Student: I have an antibody Fv, a VH and a VL, set against the PDZ domain of mouse alpha-1 syntrophin, a scaffold protein of the muscle membrane. Here are the sequences.
Target, alpha-1 syntrophin: GSLQRRRVTVRKADAGGLGISIKGGRENKMPILISKIFKGLAADQTEALFVGDAILSVNGEDLSSATHDEAVQALKKTGKEVVLEVKYMK
Starting binder, VH and VL: VH: EVQLVESGGGLVQPGGSLRLSCAASGFLSEFDFLHWVRQSPGKGLEWVARILLARGKTRYADSVKGRFTISADTSKNTAYLQMNSLRAEDTAIYYCSRSSGSGTRTLAYWGQGTLVTVSS VL: DIQMTQSPILLSASVGDRVTITCRASQDIISLLAWYQQRTNGSPRLLIYSASELQSGVPSRFSGSRSGTDFTLTISSLQPEDEADYYCQQSYRVPYTFGAGTKVEIK
How does this starting design sit?

Tutor: Every structure and outcome we discuss is computed: we have predicted changes in binding, and nobody has measured one. Binder residues carry H: or L:, target residues carry no prefix, and numbering simply runs along each chain.

In the model, the heavy chain covers target F50 and E47. H:F31, H:L52 and H:R55 lie against F50, with H:F31 also reaching target R6 and Y88, while H:R50 and H:R59 form salt bridges with E47. The light chain takes the strands around target R11 and E81. L:D28 pairs with R11 and K80, L:R66 pairs with E81, and L:S31 hydrogen-bonds to E81. L:I30 rests on R11 and E81, L:Y92 on R11, and L:L32 on T9.

Student: The first candidate is H:R105L+L:I30V, one swap in CDR-H3 and one in CDR-L1. I'm curious whether it leaves the target bound more firmly than the starting design does.

Tutor: No, much less firmly, by prediction. H:R105 only grazes target T9 and T46 beforehand, whereas L:I30 has real contact with R11 and E81. The model can't place either new side chain reliably. Valine is smaller than isoleucine, so it may cover less of R11 and E81, but the two swaps can't be separated. The starting design stays.

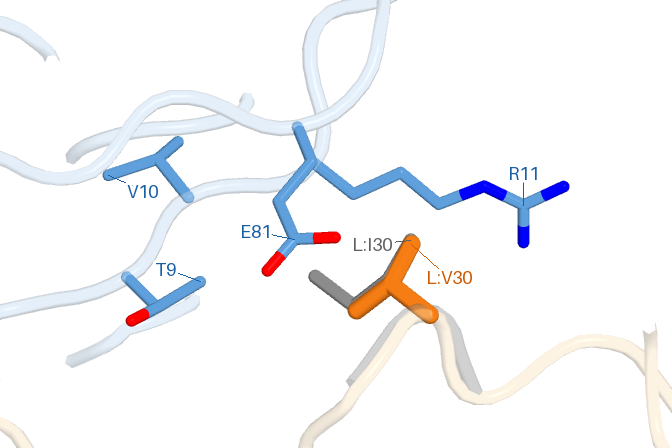
L:I30V laid onto the earlier design's pose, near target T9, V10, R11 and E81, with the old side chain gray, the new one orange and the target blue. Throughout, dashed lines are the polar contacts of just the one model drawn; the text follows the consensus of the predictions, so the two can differ.

Student: Next is H:R55Y, in CDR-H2. Would it likely compromise the hold of the binder on the target?

Tutor: Yes, the model expects it to, and by a large margin. H:R55 lies against target F50, and the tyrosine gets no trustworthy position. An aromatic ring could plausibly suit F50, so the contacts don't explain the loss. The arginine stays.

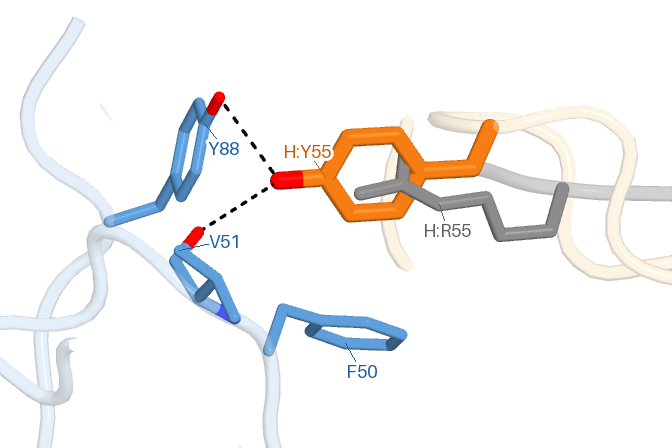
H:R55Y beside target F50, V51 and Y88.

Student: Then H:R50N+L:Y92W. Does this candidate improve binding, or is it a liability?

Tutor: It's predicted to be a serious liability. H:R50 starts with a salt bridge to target E47, and L:Y92 starts against R11. Neither replacement is placed with confidence. Asparagine has no charge to offer E47, which probably hurts, though the tryptophan may share the blame. Both swaps are dropped.

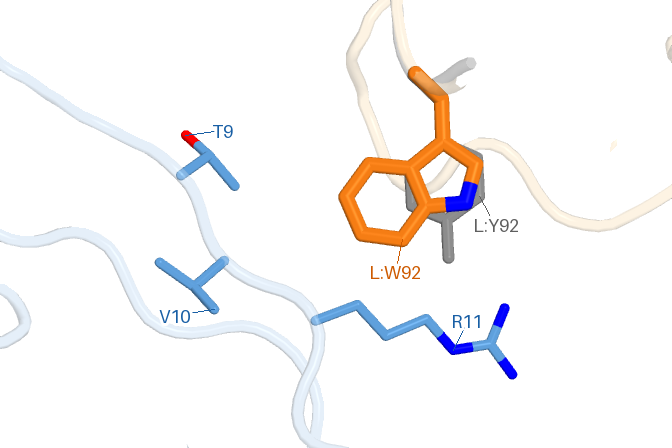
L:Y92W near target T9, V10 and R11.

Student: Now H:G101L, in CDR-H3. Does it leave the target bound more firmly than the best design so far?

Tutor: Yes, more firmly, according to the prediction. The glycine has no steady contact with the target. The leucine lies on target Q4 and R6, and its backbone hydrogen-bonds with the backbone of R7. Nearby, H:F27 now reaches S2, and H:R105 hydrogen-bonds to the backbone of T9 and rests on T46. A likely reason is that leucine brings an oily surface where glycine has no side chain. H:G101L is carried forward.

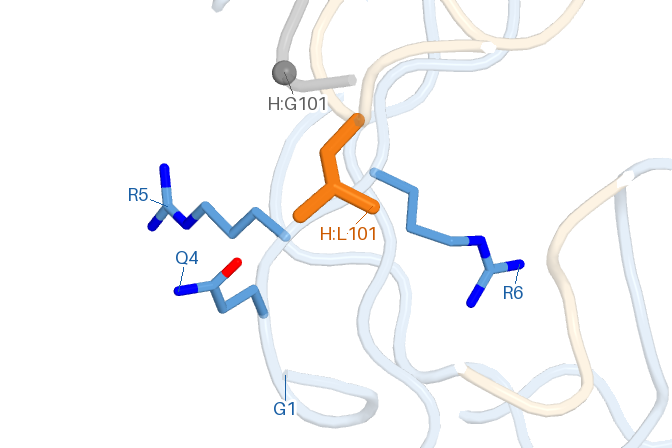
H:G101L near target G1, Q4, R5 and R6.

Student: On that new background comes H:E30M+H:F31E, both in CDR-H1. Would this candidate likely compromise the hold?

Tutor: Yes, badly, the model suggests. H:F31 covers target F50 and Y88, while its glutamate replacement leaves both and settles on R6. H:E30 merely brushes Y88, and the methionine finds nothing steady. Swapping an aromatic ring for a charge probably costs the contact with F50 and Y88, although H:E30M can't be ruled out as a contributor. Neither swap is kept.

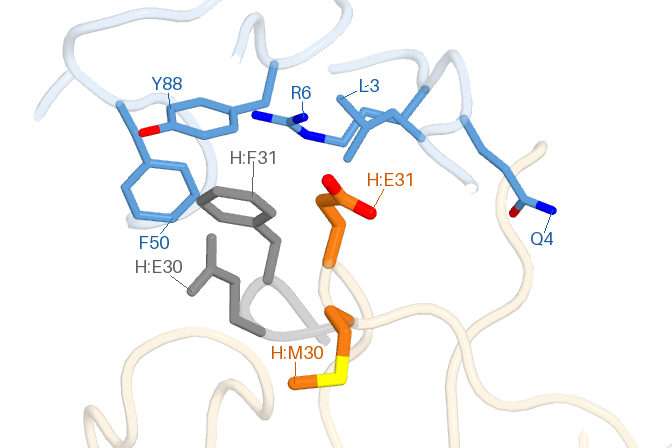
H:E30M+H:F31E near target L3, Q4, R6, F50 and Y88.

Student: What about H:F27N+H:S102W, joining CDR-H1 and CDR-H3? Does it improve binding, or is it a liability?

Tutor: A liability, and a large one as predicted. H:F27 gives up its contact with target S2, since the asparagine makes none that lasts. H:S102 hardly meets R7, while the tryptophan lies fully on it. Meanwhile H:R105 loses its hydrogen bond to the backbone of T9. Perhaps the bulky tryptophan disturbs its neighbors, but the pair can't be untangled. The best design so far is unchanged.

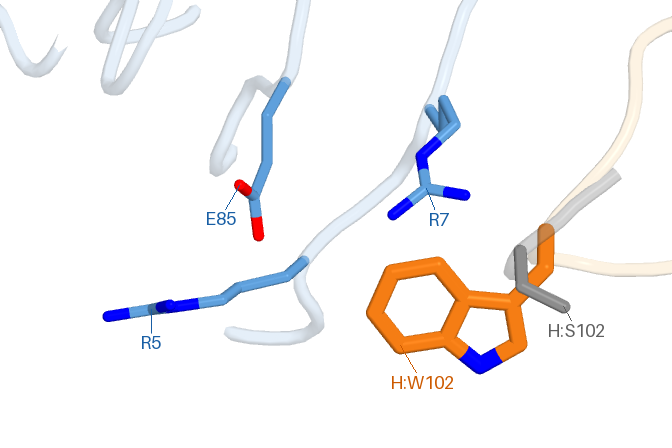
H:S102W near target R5, R7 and E85.

Student: Next, L:I30K+L:Y92E, both on the light chain. Is the target held more firmly?

Tutor: No, far less firmly in the prediction. L:I30 rests on target R11, K80 and E81, and L:Y92 on R11. Neither new side chain has a dependable position. The lysine would bring positive charge close to R11 and K80, a plausible source of repulsion. A glutamate near R11 sounds favorable, so charge alone doesn't settle the matter. Both originals remain.

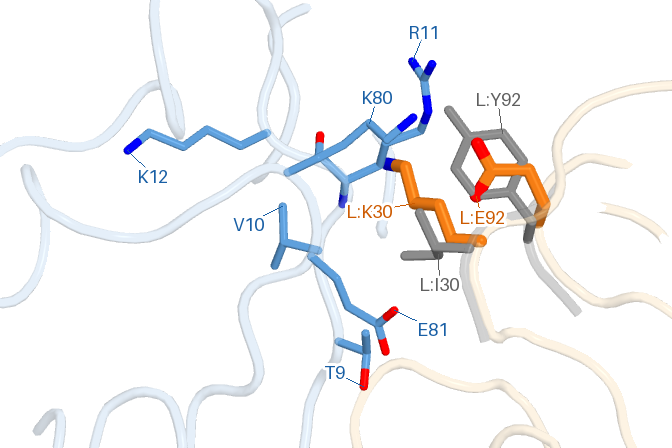
L:I30K+L:Y92E laid onto the earlier design's pose, near target T9, V10, R11, K12, K80 and E81.

Student: H:S102D comes by itself. Would it likely compromise the hold?

Tutor: Yes, and heavily, by the model's estimate. The serine has only slight contact with target R7, and the aspartate can't be located with confidence. Opposite charges might have been expected to help here, so the contacts leave this result unexplained. Serine stays at H:102.

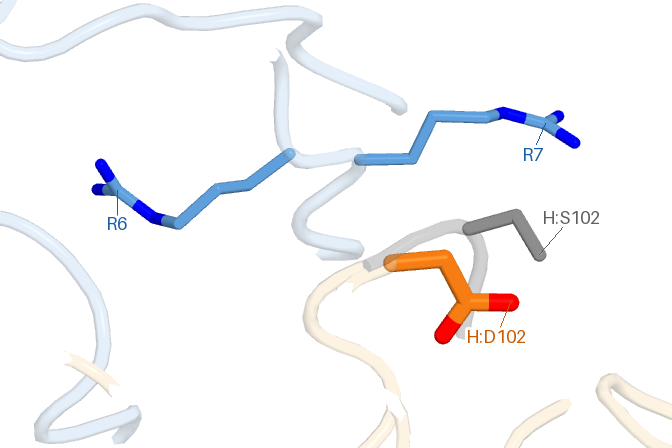
H:S102D near target R6 and R7.

Student: Then H:R55W+L:S31G. Improvement or liability?

Tutor: A liability, again predicted to be large. H:R55 lies on target F50, and L:S31 hydrogen-bonds to E81 through both its backbone and its side chain. The model is unsure where either replacement goes. Glycine lacks the hydroxyl that serves E81, which may matter, but the tryptophan changes at the same time. Neither is adopted.

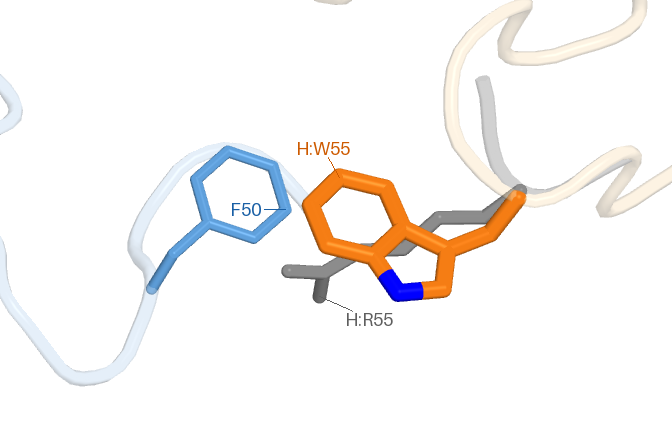
H:R55W beside target F50.

Student: H:K57A, in CDR-H2, is another single swap. Does it bind more firmly than the best design so far?

Tutor: No, about as firmly, the prediction says. H:K57 has a salt bridge with target E47, and the alanine loses it. H:F27 also slips off S2. Perhaps the loss is tolerated because H:R50 and H:R59 can also pair with E47. With nothing gained, the lysine stays.

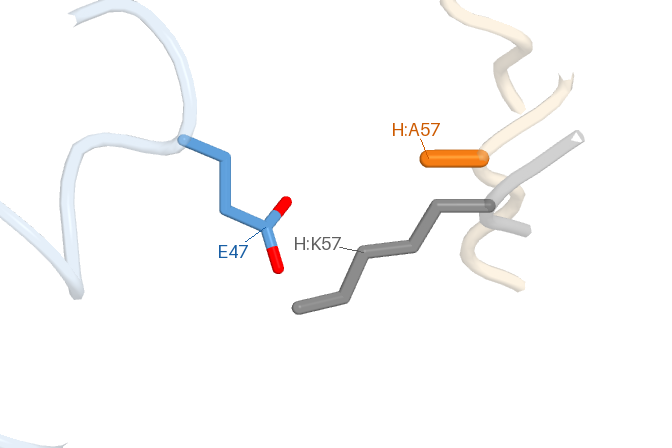
H:K57A beside target E47.

Student: H:R55W returns with a different partner, as H:R55W+L:R93D. Would this likely compromise the hold?

Tutor: Yes, severely, as modelled. H:R55 is still the arginine on target F50, and L:R93 hydrogen-bonds to Q45. Both replacements lack a reliable pose. Aspartate is shorter than arginine and may not reach Q45, but the two effects can't be divided. Both arginines remain.

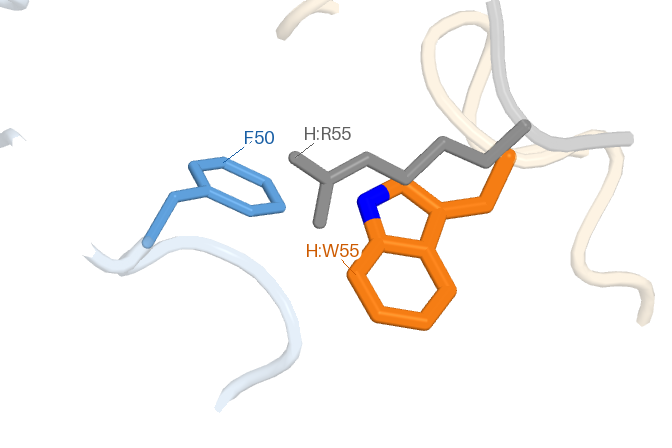
H:R55W laid onto the earlier design's pose, beside target F50.

Student: Back to CDR-H1 with H:F27G+H:F31R. Does it improve binding, or is it a liability?

Tutor: It's a major liability in the prediction. H:F27 touches target S2, and H:F31 covers F50 and Y88. Neither new residue is confidently placed. The candidate removes two aromatic rings at once, probably sacrificing oily contact, though neither swap can be blamed alone. Both phenylalanines stay.

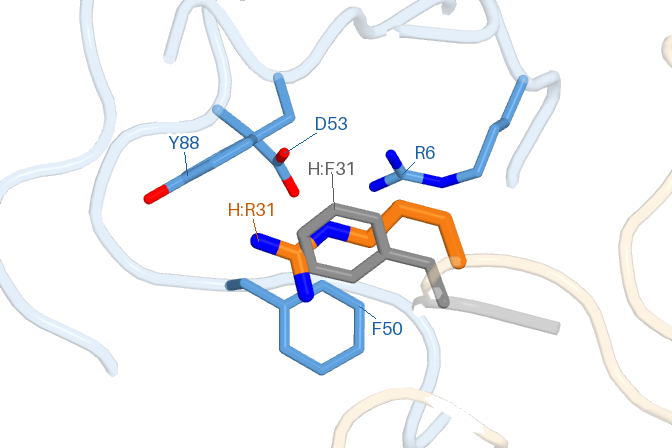
H:F31R near target R6, F50, D53 and Y88.

Student: Now neighbors in CDR-H3, H:T104V+H:R105Q. Is the target bound more firmly?

Tutor: Yes, much more firmly, by prediction. H:T104 only skims target R6, R7, V8 and A48. The valine rests on R6, and its backbone hydrogen-bonds with that of R7. H:R105 already hydrogen-bonds to the backbone of T9 and touches T46. The glutamine keeps that hydrogen bond and lies on V8 and T9 instead. H:F27 loses S2, evidently an affordable price. Glutamine's polar end can still hydrogen-bond, which may help, but the credit belongs to the pair. Both swaps are carried forward.

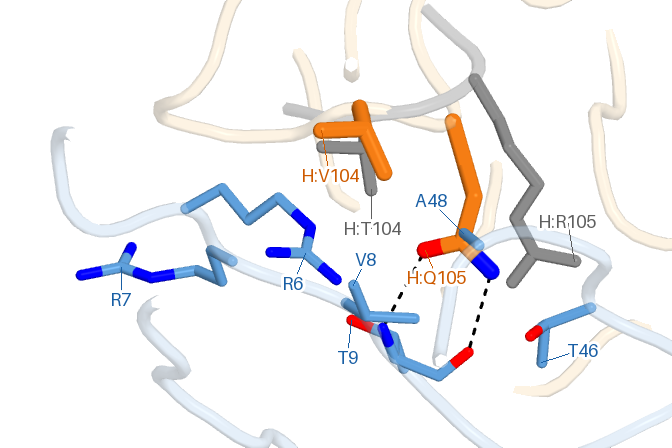
H:T104V+H:R105Q near target R6, R7, V8, T9, T46 and A48.

Student: Next is H:A54R+L:Y92L, one swap on each chain. Would it likely compromise the hold?

Tutor: Unlikely; the hold is predicted to tighten. H:A54 has no steady contact, while the arginine lies on target F50 and Y88 and hydrogen-bonds to Y88. L:L92 stays on R11, as the tyrosine did. There are costs: H:R55 leaves F50, H:Q105 leaves V8, and L:D28 trades its salt bridge with R11 for a backbone hydrogen bond. Arginine's length and polar end probably help at H:54, but the swaps arrive together. Both are kept.

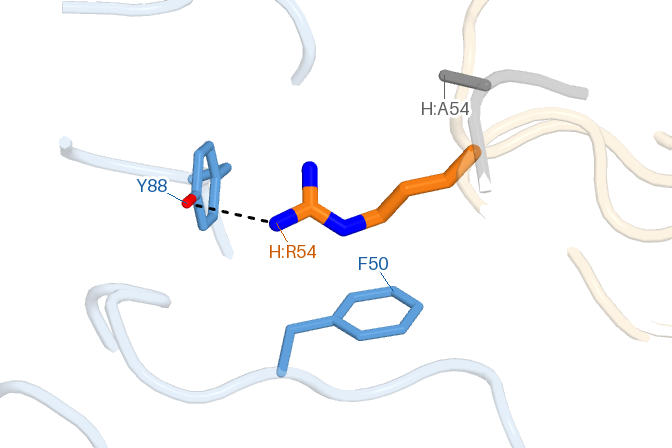
H:A54R near target F50 and Y88.

Student: And H:G103E+L:L32I? Does it improve binding, or is it a liability?

Tutor: Neither; it's predicted to be about neutral. H:G103 just grazes target R7, while the glutamate hydrogen-bonds to T9, including its backbone. However, H:Q105 loses both its hydrogen bond and its packing at T9. L:I32 rests on T9 as the leucine did. One polar contact seems to replace another. Neither swap is adopted.

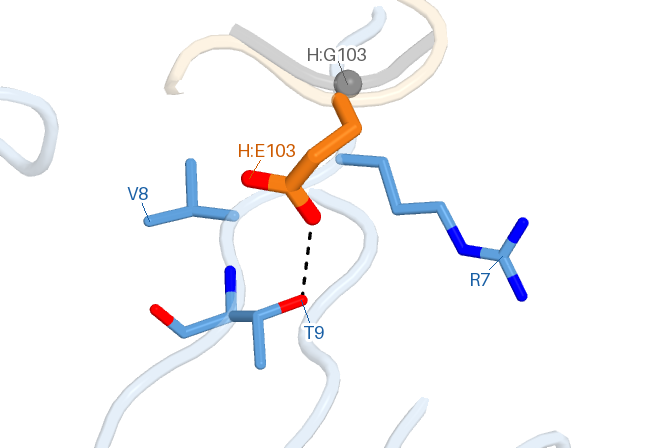
H:G103E near target R7, V8 and T9.

Student: So which design finishes as the best?

Tutor: The one carrying H:G101L, H:T104V, H:R105Q, H:A54R and L:Y92L, predicted to bind far better than the start.
Final binder, VH and VL: VH: EVQLVESGGGLVQPGGSLRLSCAASGFLSEFDFLHWVRQSPGKGLEWVARILLRRGKTRYADSVKGRFTISADTSKNTAYLQMNSLRAEDTAIYYCSRSSLSGVQTLAYWGQGTLVTVSS VL: DIQMTQSPILLSASVGDRVTITCRASQDIISLLAWYQQRTNGSPRLLIYSASELQSGVPSRFSGSRSGTDFTLTISSLQPEDEADYYCQQSLRVPYTFGAGTKVEIK

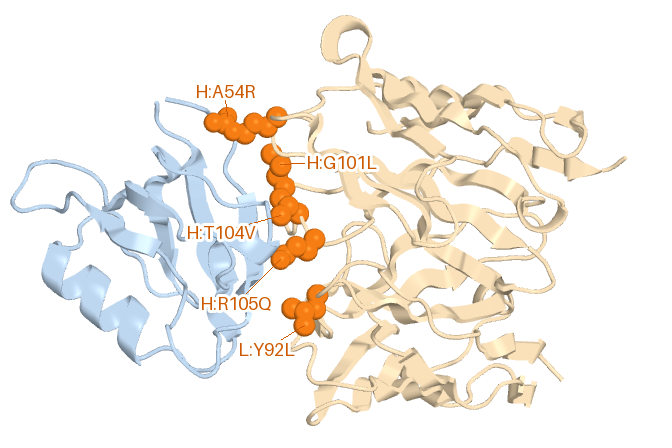
The whole final complex, target pale blue and binder pale orange, with the side chains that differ from the start as orange spheres.

Student: What does this target want from a binder?

Tutor: The predictions favor an oily, aromatic patch over target F50 and Y88. Keep phenylalanine at H:31, since both charged replacements sit in losing pairs, and leucine at H:52. Arginine at H:54 looks useful there, though it arrives with L:Y92L. Leave arginine at H:55: tyrosine alone fails, and tryptophan fails in two pairs.

Target E47 wants positive charge, from H:50 and H:59, while the lysine at H:57 seems dispensable. Along target R6 to T9, CDR-H3 does best with leucine at H:101 and, as a pair, valine at H:104 and glutamine at H:105. Keep H:102 a small serine, because aspartate alone costs a great deal.

On the light chain, keep isoleucine at L:30 against R11 and E81, serine at L:31 and arginine at L:66 for E81, aspartate at L:28 for K80, and arginine at L:93 for Q45. The evidence at L:30, L:31 and L:93 comes only from paired swaps, and L:28 and L:66 are never varied. At L:92, leucine sits in a winning pair, tryptophan and glutamate in losing ones. Above all, be wary of arguing from charge or aromaticity alone: H:S102D and H:R55Y both look reasonable on paper, and both are predicted to fail.